Editing a nanobody against an AbiEi antitoxin domain protein

The target, an AbiEi antitoxin C-terminal domain-containing protein from Bacteroides cellulosilyticus: MEDSISGKIRRRITKGRLGKIYFAKDFTDFGNDELINKALFRLEQNKVLVRLSHGIYLYPVIDKQLGLLYPAPDKIAKAIAKRDNARIIPTGSHAMNLLGLSTQVPMNVVYLTDGSPRKVNIGKRKILFKKTSPRNFEYKGKVIPLVVSALKEIGKENVSPDQMKQLEQILSQSEEKKILLNDANHAPAWIKKTILPLINKL

The starting binder, a 117-residue nanobody: QVQLVESGGGLVQSGDSLRLSCTASGRIFIFMILGWYRQAPGKRRELVADITFSGDTNYADSVKGRFTISRDNTKDTVYLQMNSLKPEDTAVYYCNAFNFLSSKEYWGKGTQVTVSS

Co-folded model of the target and the binder:
């Protein structure tokens, strides 16, 4: 009967769902770091796992009909942030796309993080975690920091009427007015001026 | 709480088309990535397609060119147009919503699609 570390790791992974993200630290109950890393390397060599980055593995059973399946970039990013005990905010063109402020699909999916910077490959696309000031995480809610990131990418002079209408819809559907007002006061001055009238209508 | 209700499943012949619909009720829809998963007997649930609010789509390789995901944000509905169906597409199809802000995930009860040869 085989009780190898590779066998134990394989059994734990295969009891989980397809597309789950695993870290080497998920298996410290089976042995020391050296033994676990060797076992994960063997599982990658045997195509049980796909390595996304140093110490980060995807469980994608390659289905002959479906091929290699990557979870949505945002699901991968959230899993990584959780294990890094870090907060993330989408930024740049990704933030614009998520909010419906742009239809363009970025090849690089960028997040601000208060954790470690990282680069993760997901097929031809990349997830980039860029370290930022803890001040960017001083918001009470989750909507205004995402709106701030998108508006910084759009730029002060470039916010279209259609984008203003979309911002109004975002704000009306998201969080309590009190939370939105408090967070707007932490935004850069021009962004506060842009969104505060929309929040006050609520 | 988000509730997801699928419709449009059924029994069809190989080569036929079906259109699945899933309507979301409740809360914040803009921050949700909507998608379709499927589970064949004896297999694990797997992604078929998903779509963001702005229309950014992601497909399993085996369904590209045959299946099209779309969403109607005015009706809080996501669709899966399935063309050129094969017996291998037989599965229970589940609607999924993932709220990026809260990390909450919601599942419908599923709708059966059966493709006979």
């Amino acid at each position: 009967m085989e009780d190898s570390i590779s066998g134990k790791i394989r059994r734990r992974i295969t009891k989980g769902r397809l597309g789950k993200i695993y870290f080497a630290k998920d298996f410290t109950d089976f042995g020391n770091d050296e033994l676990i890393n060797k076992a994960l390397f063997r599982l990658e060599q045997n195509k049980v796992l796909v390595r996304l980055s140093h110490g980060i593995y995807l469980y994608p059973v390659i289905d002959k009909q479906l091929g290699l399946l990557y979870p949505a970039p945002d699901k991968i990013a959230k899993a990584i942030a959780k294990r890094d005990n870090a907060r993330i905010i989408p930024t740049g063109s990704h933030a614009m796309n998520l909010l419906g402020l742009s239809t363009q699909v970025p090849m690089n999916v960028v997040y601000l993080t208060d954790g470690s910077p990282r680069k993760v490959n997901i097929g031809k696309r990349k997830i980039l975690f860029k370290k930022t000031s803890p001040r960017n995480f001083e918001y009470k809610g989750k909507v205004i920091p995402l709106v701030v990131s998108a508006l910084k990418e759009i730029g002060k002079e470039n916010v279209s009427p259609d984008q203003m209408k979309q911002l109004e819809q975002i704000l009306s559907q998201s969080e309590e007015k009190k939370i939105l007002l408090n967070d707007a006061n932490h935004a850069p001055a021009w962004i506060k001026k842009t969104i505060l009238p929309l929040i006050n209508k609520l | 709480q988000v509730q997801l209700v699928e419709s449009g499943g059924g029994l069809v012949q190989s080569g036929d088309s079906l259109r699945l619909s899933c309507t979301a009720s409740g809360r914040i829809f803009i921050f949700m990535i909507l998608g379709w998963y499927r589970q064949a007997p004896g297999k694990r649930r797997e992604l078929v397609a998903d779509i963001t609010f702005s229309g950014d789509t992601n497909y399993a390789d085996s369904v590209k060119g045959r299946f099209t995901i779309s969403r109607d944000n005015t009706k809080d509905t996501v669709y899966l147009q399935m063309n050129s169906l094969k017996p291998e597409d037989t599965a229970v199809y589940y609607c999924n919503a993932f709220n990026f802000l809260s990390s909450k995930e919601y599942w419908g009860k599923g709708t059966q699609v059966t493709v006979s040869s």

Residues are numbered sequentially along each chain, not by an antibody scheme. The target site combines nonpolar residues (Leu98, Val143, Leu146, Ile170), polar ones (Asn97, Gln169, Gln173) and a charged helical stretch (Asp74, Lys75, Lys78). The binder meets it with its three CDR loops and part of its framework. Every structure and binding effect here is computed rather than measured.

Each variant is built on, and compared with, the parent sequence, meaning the best design so far. Edited residues always belong to the binder.

1. What follows from Ile28 to Ser, Phe53 to Asn, Asp56 to Thr and Asn58 to Gln? On the target, Ile28 grazes Gln173 and Ser174, Phe53 rests against Gly100 and Gln166, Asp56 touches Val105 and pairs with Arg125, and Asn58 brushes Tyr70. Predicted binding is improved, and this variant becomes the parent sequence. Ser28 hydrogen-bonds to target Gln173, while Gln58 lies against target Leu69 and bonds to the Tyr70 backbone. Asn53 makes only light contacts, Thr56 keeps only Val105, and binder Arg27 gains a salt bridge to target Glu175. The new polar contacts may outweigh the losses, but no single edit can be credited.

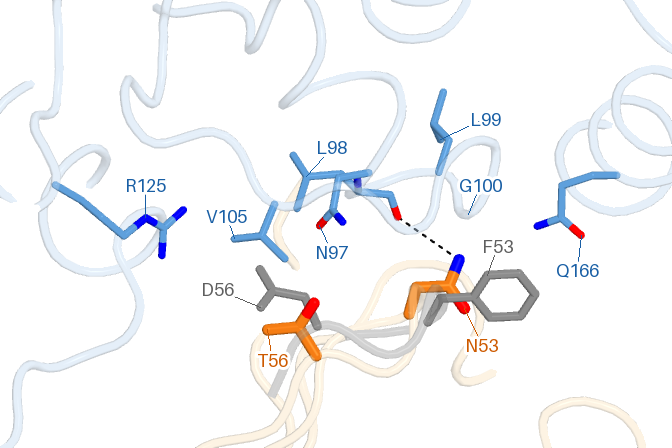
Phe53 to Asn and Asp56 to Thr, with old side chains gray, new ones orange, and target residues including Gly100, Val105, Arg125 and Gln166 blue. Each close-up shows one of several predicted models, with close polar atoms joined by dashes; only those that persist from model to model count as bonds in the text.

2. Neither Thr57 nor Lys104 touches the target steadily, so how do Thr57 to Ala and Lys104 to Glu fare? The pair is predicted to be helpful, and both edits are carried forward. The new residues make no lasting contact either, so contacts do not explain the gain.

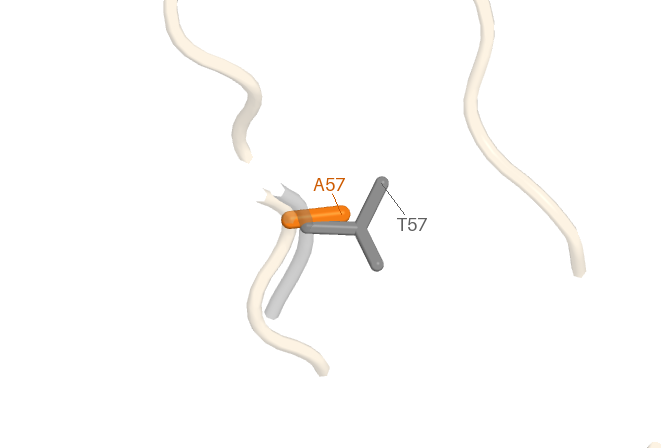
Thr57 to Ala, with no target residue near enough to draw.

3. What does Leu101 to Asp do in CDR3, where leucine lies against target Lys142 and its backbone hydrogen-bonds to Lys78 and Lys142? Predicted binding is greatly reduced, and no reliable bound pose emerges. Although an acid might seem suited to nearby lysines, the position probably needs leucine's nonpolar bulk.

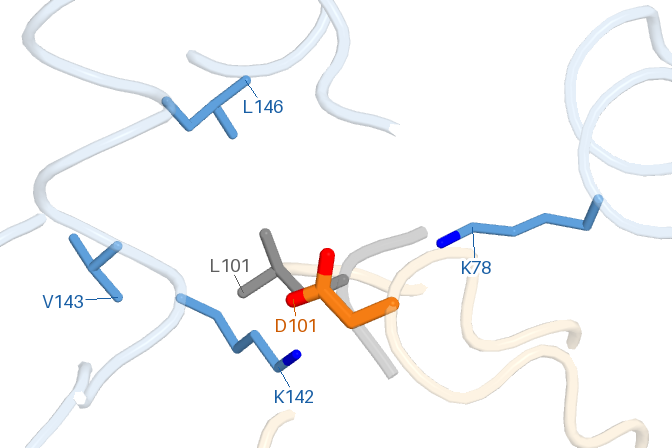
Leu101 to Asp beside target Lys78, Lys142, Val143 and Leu146.

4. Binder Asn53 now bonds to the backbone of target Leu98, and Ser103 touches target Lys78. What happens with Asn53 to Gly and Ser103 to Lys? Together they are predicted to be very harmful, and the binder cannot be placed with confidence. Glycine may forfeit the hydrogen bond, or the new lysine may repel Lys78.

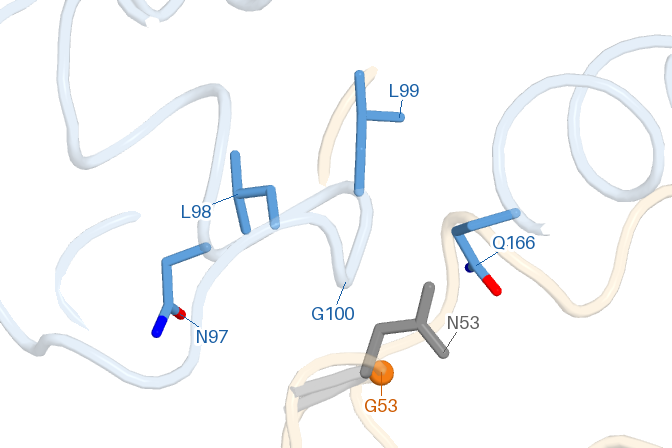
Asn53 to Gly, overlaid on the parent's pose, near target Asn97, Leu98 and Gly100.

5. How does Phe100 to Trp affect a position nestled against target Leu98 and Leu146? It sharply reduces predicted binding. Tryptophan reaches both leucines, but binder Phe31 loses target Val143 and binder Asn53 loses its bond to Leu98. The larger ring seems to fit only by unsettling its neighbors.

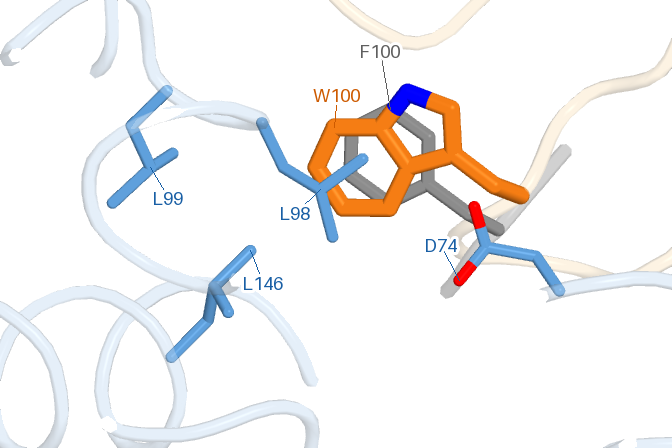
Phe100 to Trp with target Asp74, Leu98, Leu99 and Leu146.

6. What comes of combining Phe31 to Met, Ser54 to Glu, Phe98 to Ile and Leu101 to Tyr? On the target, Phe31 contacts Val143, Ile170 and Ser174, Ser54 bonds to Asn97, Phe98 covers Asp74, Lys75 and Lys78, and Leu101 holds Lys78 and Lys142. Predicted binding is much reduced, with no dependable pose. Reshaping so much of the interface probably spoils the fit, though the blame cannot be divided.

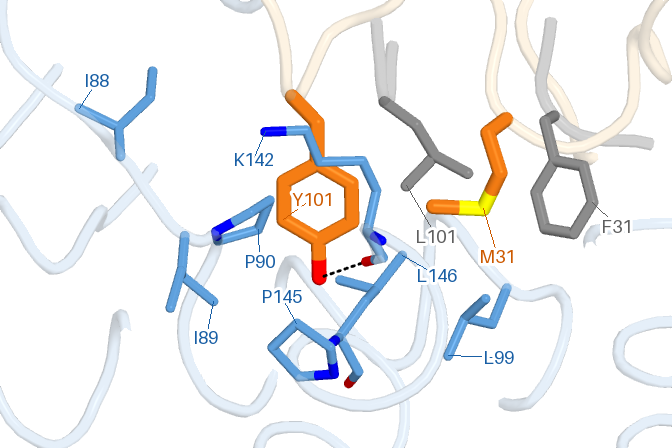
Leu101 to Tyr and Phe31 to Met among target residues including Pro90, Leu99, Lys142 and Leu146.

7. What is the effect of Phe100 to Leu, which removes the ring beside target Leu98 and Leu146? The edit is predicted to be harmful. Leu100 touches target Asp74 instead of those leucines, and binder Ser28 loses target Gln173. Since larger and smaller side chains both do worse, phenylalanine appears well matched to the space.

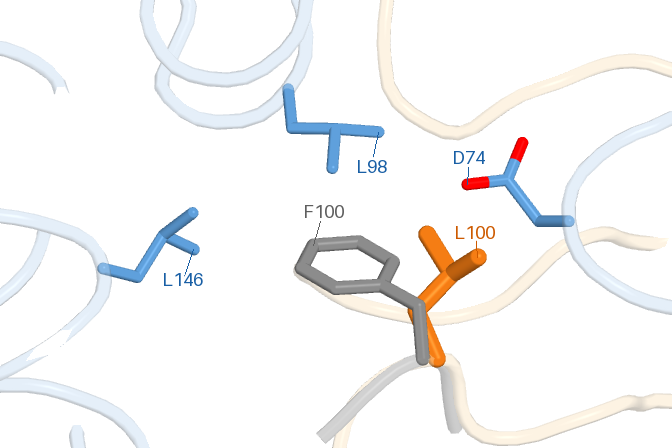
Phe100 to Leu with target Asp74, Leu98 and Leu146.

8. Binder Ile30 leans on target Gln169, Ile170 and Gln173. How does Ile30 to Glu turn out? Predicted binding is reduced. Glutamate only skims Ile170 and Gln173, and binder Ser28 loses its hydrogen bond. A charged group is probably a poor substitute for nonpolar packing against this helix.

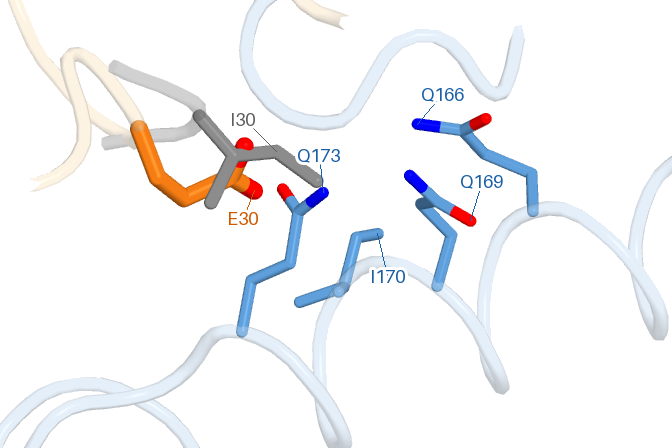
Ile30 to Glu beside target Gln166, Gln169, Ile170 and Gln173.

9. What does Ser103 to Gly do, given that serine sits against target Lys78? It improves predicted binding and joins the parent sequence. Glycine scarcely reaches Lys78, so added contact is not the explanation. Its flexibility or small size may let CDR3 settle more comfortably.

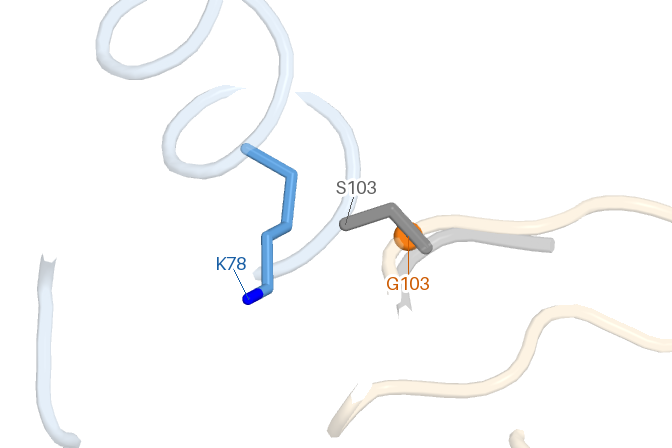
Ser103 to Gly next to target Lys78.

10. How do Phe31 to Tyr and Gly103 to Trp fare, when Phe31 contacts target Val143, Ile170 and Ser174, and Gly103 grazes target Lys78? The combination is predicted to be harmful. Tyr31 adds a hydrogen bond to the Ile170 backbone, and Trp103 reaches target Asp74, Lys78 and Ile88. However, binder Arg27 loses target Glu175 and binder Ile33 loses target Ala72, suggesting that the added bulk has costs elsewhere.

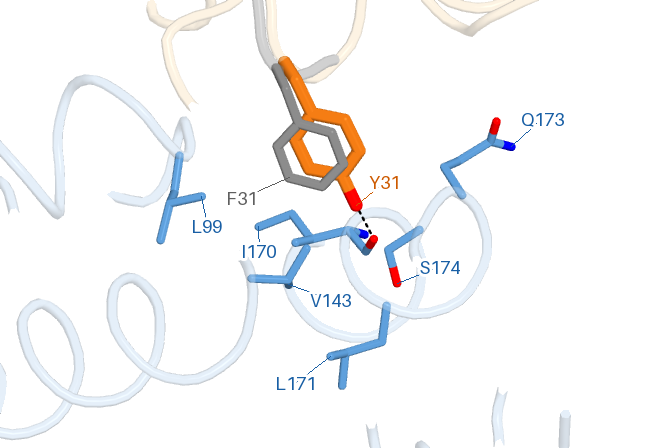
Phe31 to Tyr with target Val143, Ile170, Gln173 and Ser174.

11. What results from Ser54 to Leu, where serine hydrogen-bonds to target Asn97? Predicted binding is reduced. Leucine touches target Asn97 and Gly100, but the bond is gone, and binder Ser28 and Ile30 also lose contacts. A small polar side chain seems better suited here.

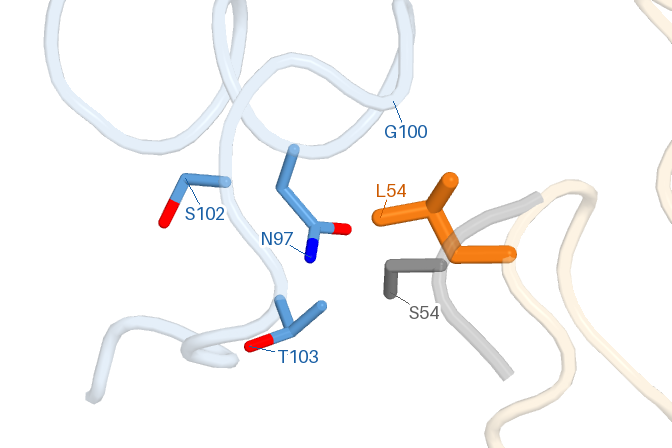
Ser54 to Leu near target Asn97, Gly100, Ser102 and Thr103.

12. What about Arg27 to Thr, Leu101 to Ala, Ser102 to Ala and Glu105 to Ile? On the target, Arg27 pairs with Glu175, and Glu105 with Arg17 and Lys75, while Leu101 engages Lys78 and Lys142, which Ser102 merely brushes. This set is predicted to be very harmful, leaving the pose uncertain. Removing salt bridges and trimming the leucine could both contribute.

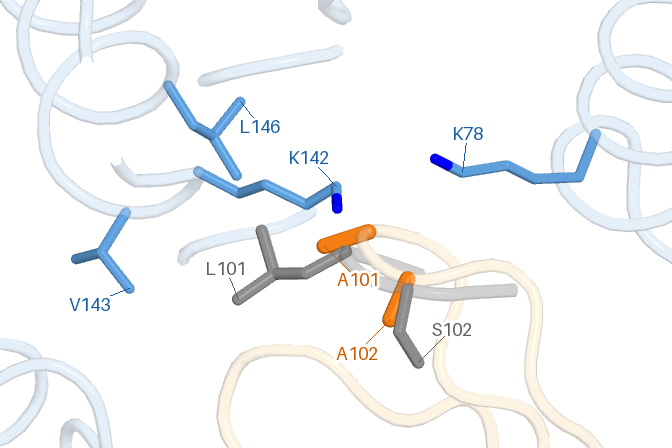
Leu101 to Ala and Ser102 to Ala, overlaid on the parent's pose, with target Lys78, Lys142, Val143 and Leu146.

13. Binder Met32 has no steady target contact, and Ser102 lightly touches target Lys78 and Lys142. What do Met32 to Phe and Ser102 to Thr do? Predicted binding is essentially unchanged, and the parent sequence is retained. Phe32 also lacks steady contact, while Thr102 settles against Lys142. Both positions may be tolerant because they contribute little to the interface.

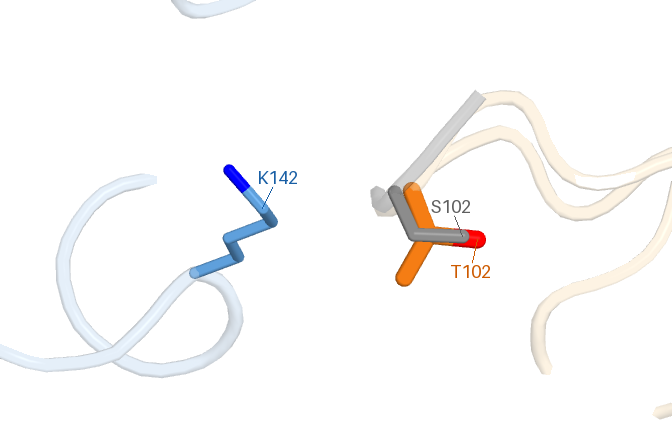
Ser102 to Thr beside target Lys142.

14. How does a variant with Phe31 to Tyr, Ser54 to Ala, Phe98 to Arg and Leu101 to Ile fare? The old residues' target partners include Ile170, Asn97, the charged helix and Lys142, respectively. Predicted binding is greatly reduced. Arg98 forms a salt bridge with target Asp74 but lies near the like-charged Lys75. Tyr31 bonds to the Ile170 backbone, while the hydrogen bonds at binder positions 54 and 101 disappear. Repulsion and lost bonds are plausible causes, though neither is isolated.

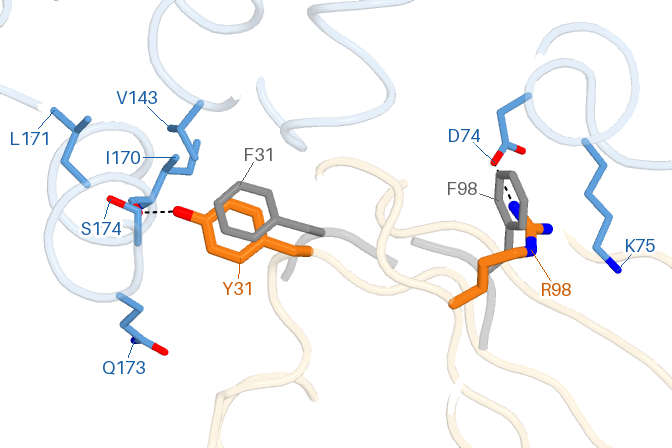
Phe31 to Tyr and Phe98 to Arg with target residues including Asp74, Lys75, Val143 and Ile170.

15. Binder Ser28 bonds to target Gln173, and Phe98 spans target Asp74, Lys75 and Lys78. What follows from Ser28 to Thr and Phe98 to Lys? They are predicted to be very harmful. The binder shifts, Thr28 hardly reaches Gln173, and Lys98 pairs with Asp74 but sits near Lys78. As with arginine, a positive charge may be unable to reach the acid without meeting a neighboring lysine, though Thr28 could share the blame.

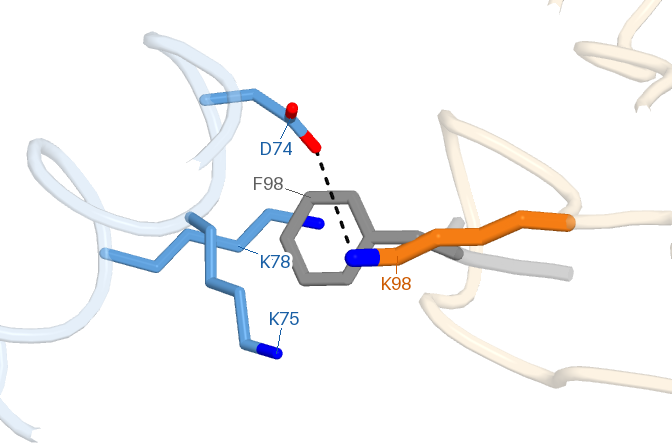
Phe98 to Lys beside target Asp74, Lys75 and Lys78.

16. What happens with Phe31 to Tyr and Gly103 to Tyr, at positions touching target Val143, Ile170 and Ser174 and, faintly, Lys78? Predicted binding is reduced. Tyr31 again bonds to the Ile170 backbone, and Tyr103 contacts target Lys78 and Ile88, but binder Arg27 loses its salt bridge. That loss accompanies every Tyr31 variant, which casts suspicion on the added hydroxyl, although the edit is never tried alone.

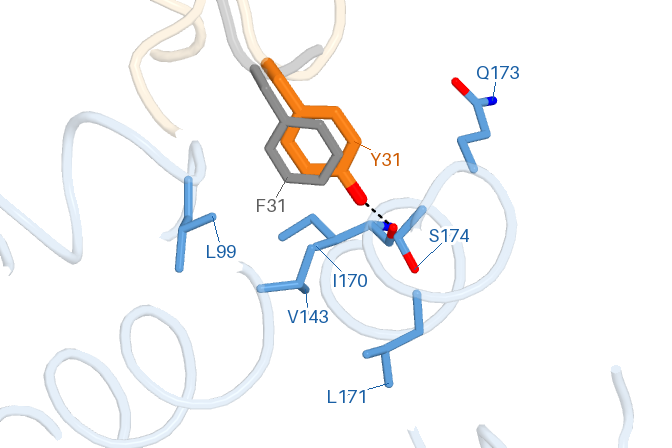
Phe31 to Tyr among target Leu99, Val143, Ile170, Gln173 and Ser174.

The best design is variant 9, carrying Ile28 to Ser, Phe53 to Asn, Asp56 to Thr, Thr57 to Ala, Asn58 to Gln, Ser103 to Gly and Lys104 to Glu. Its predicted binding is greatly improved over the start, and its interface is modelled with moderate confidence.

Its sequence: QVQLVESGGGLVQSGDSLRLSCTASGRSFIFMILGWYRQAPGKRRELVADITNSGTAQYADSVKGRFTISRDNTKDTVYLQMNSLKPEDTAVYYCNAFNFLSGEEYWGKGTQVTVSS

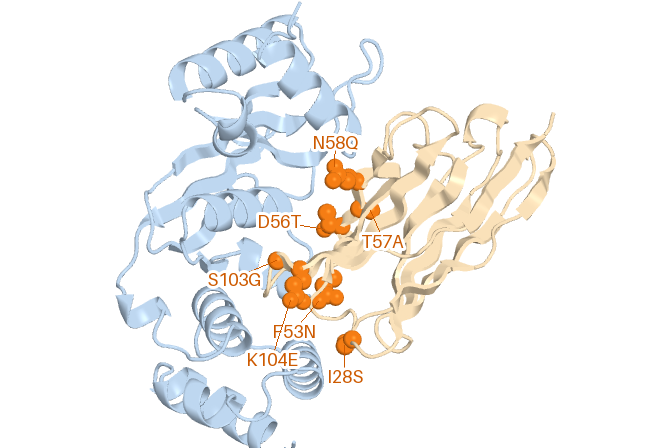
The final complex, with the target pale blue, the binder pale orange and side chains that differ from the start as orange spheres.

Against this target, the predictions favor a closely sized nonpolar core on the binder: Ile30 and Phe31 by target Ile170, Phe100 by target Leu98 and Leu146, Leu101 by target Lys142, and an uncharged Phe98 across the charged helix. Around that core they favor hydrogen bonds from binder Ser28, Asn53, Ser54 and Gln58, salt bridges from Arg27 and Glu105, and glycine at 103. Single edits argue against acids at 30 or 101, resizing Phe100, and a bulky nonpolar residue at 54. Combined edits argue, less firmly, against positive charge at 98, tyrosine at 31 and large side chains at 103, even when these add contacts of their own.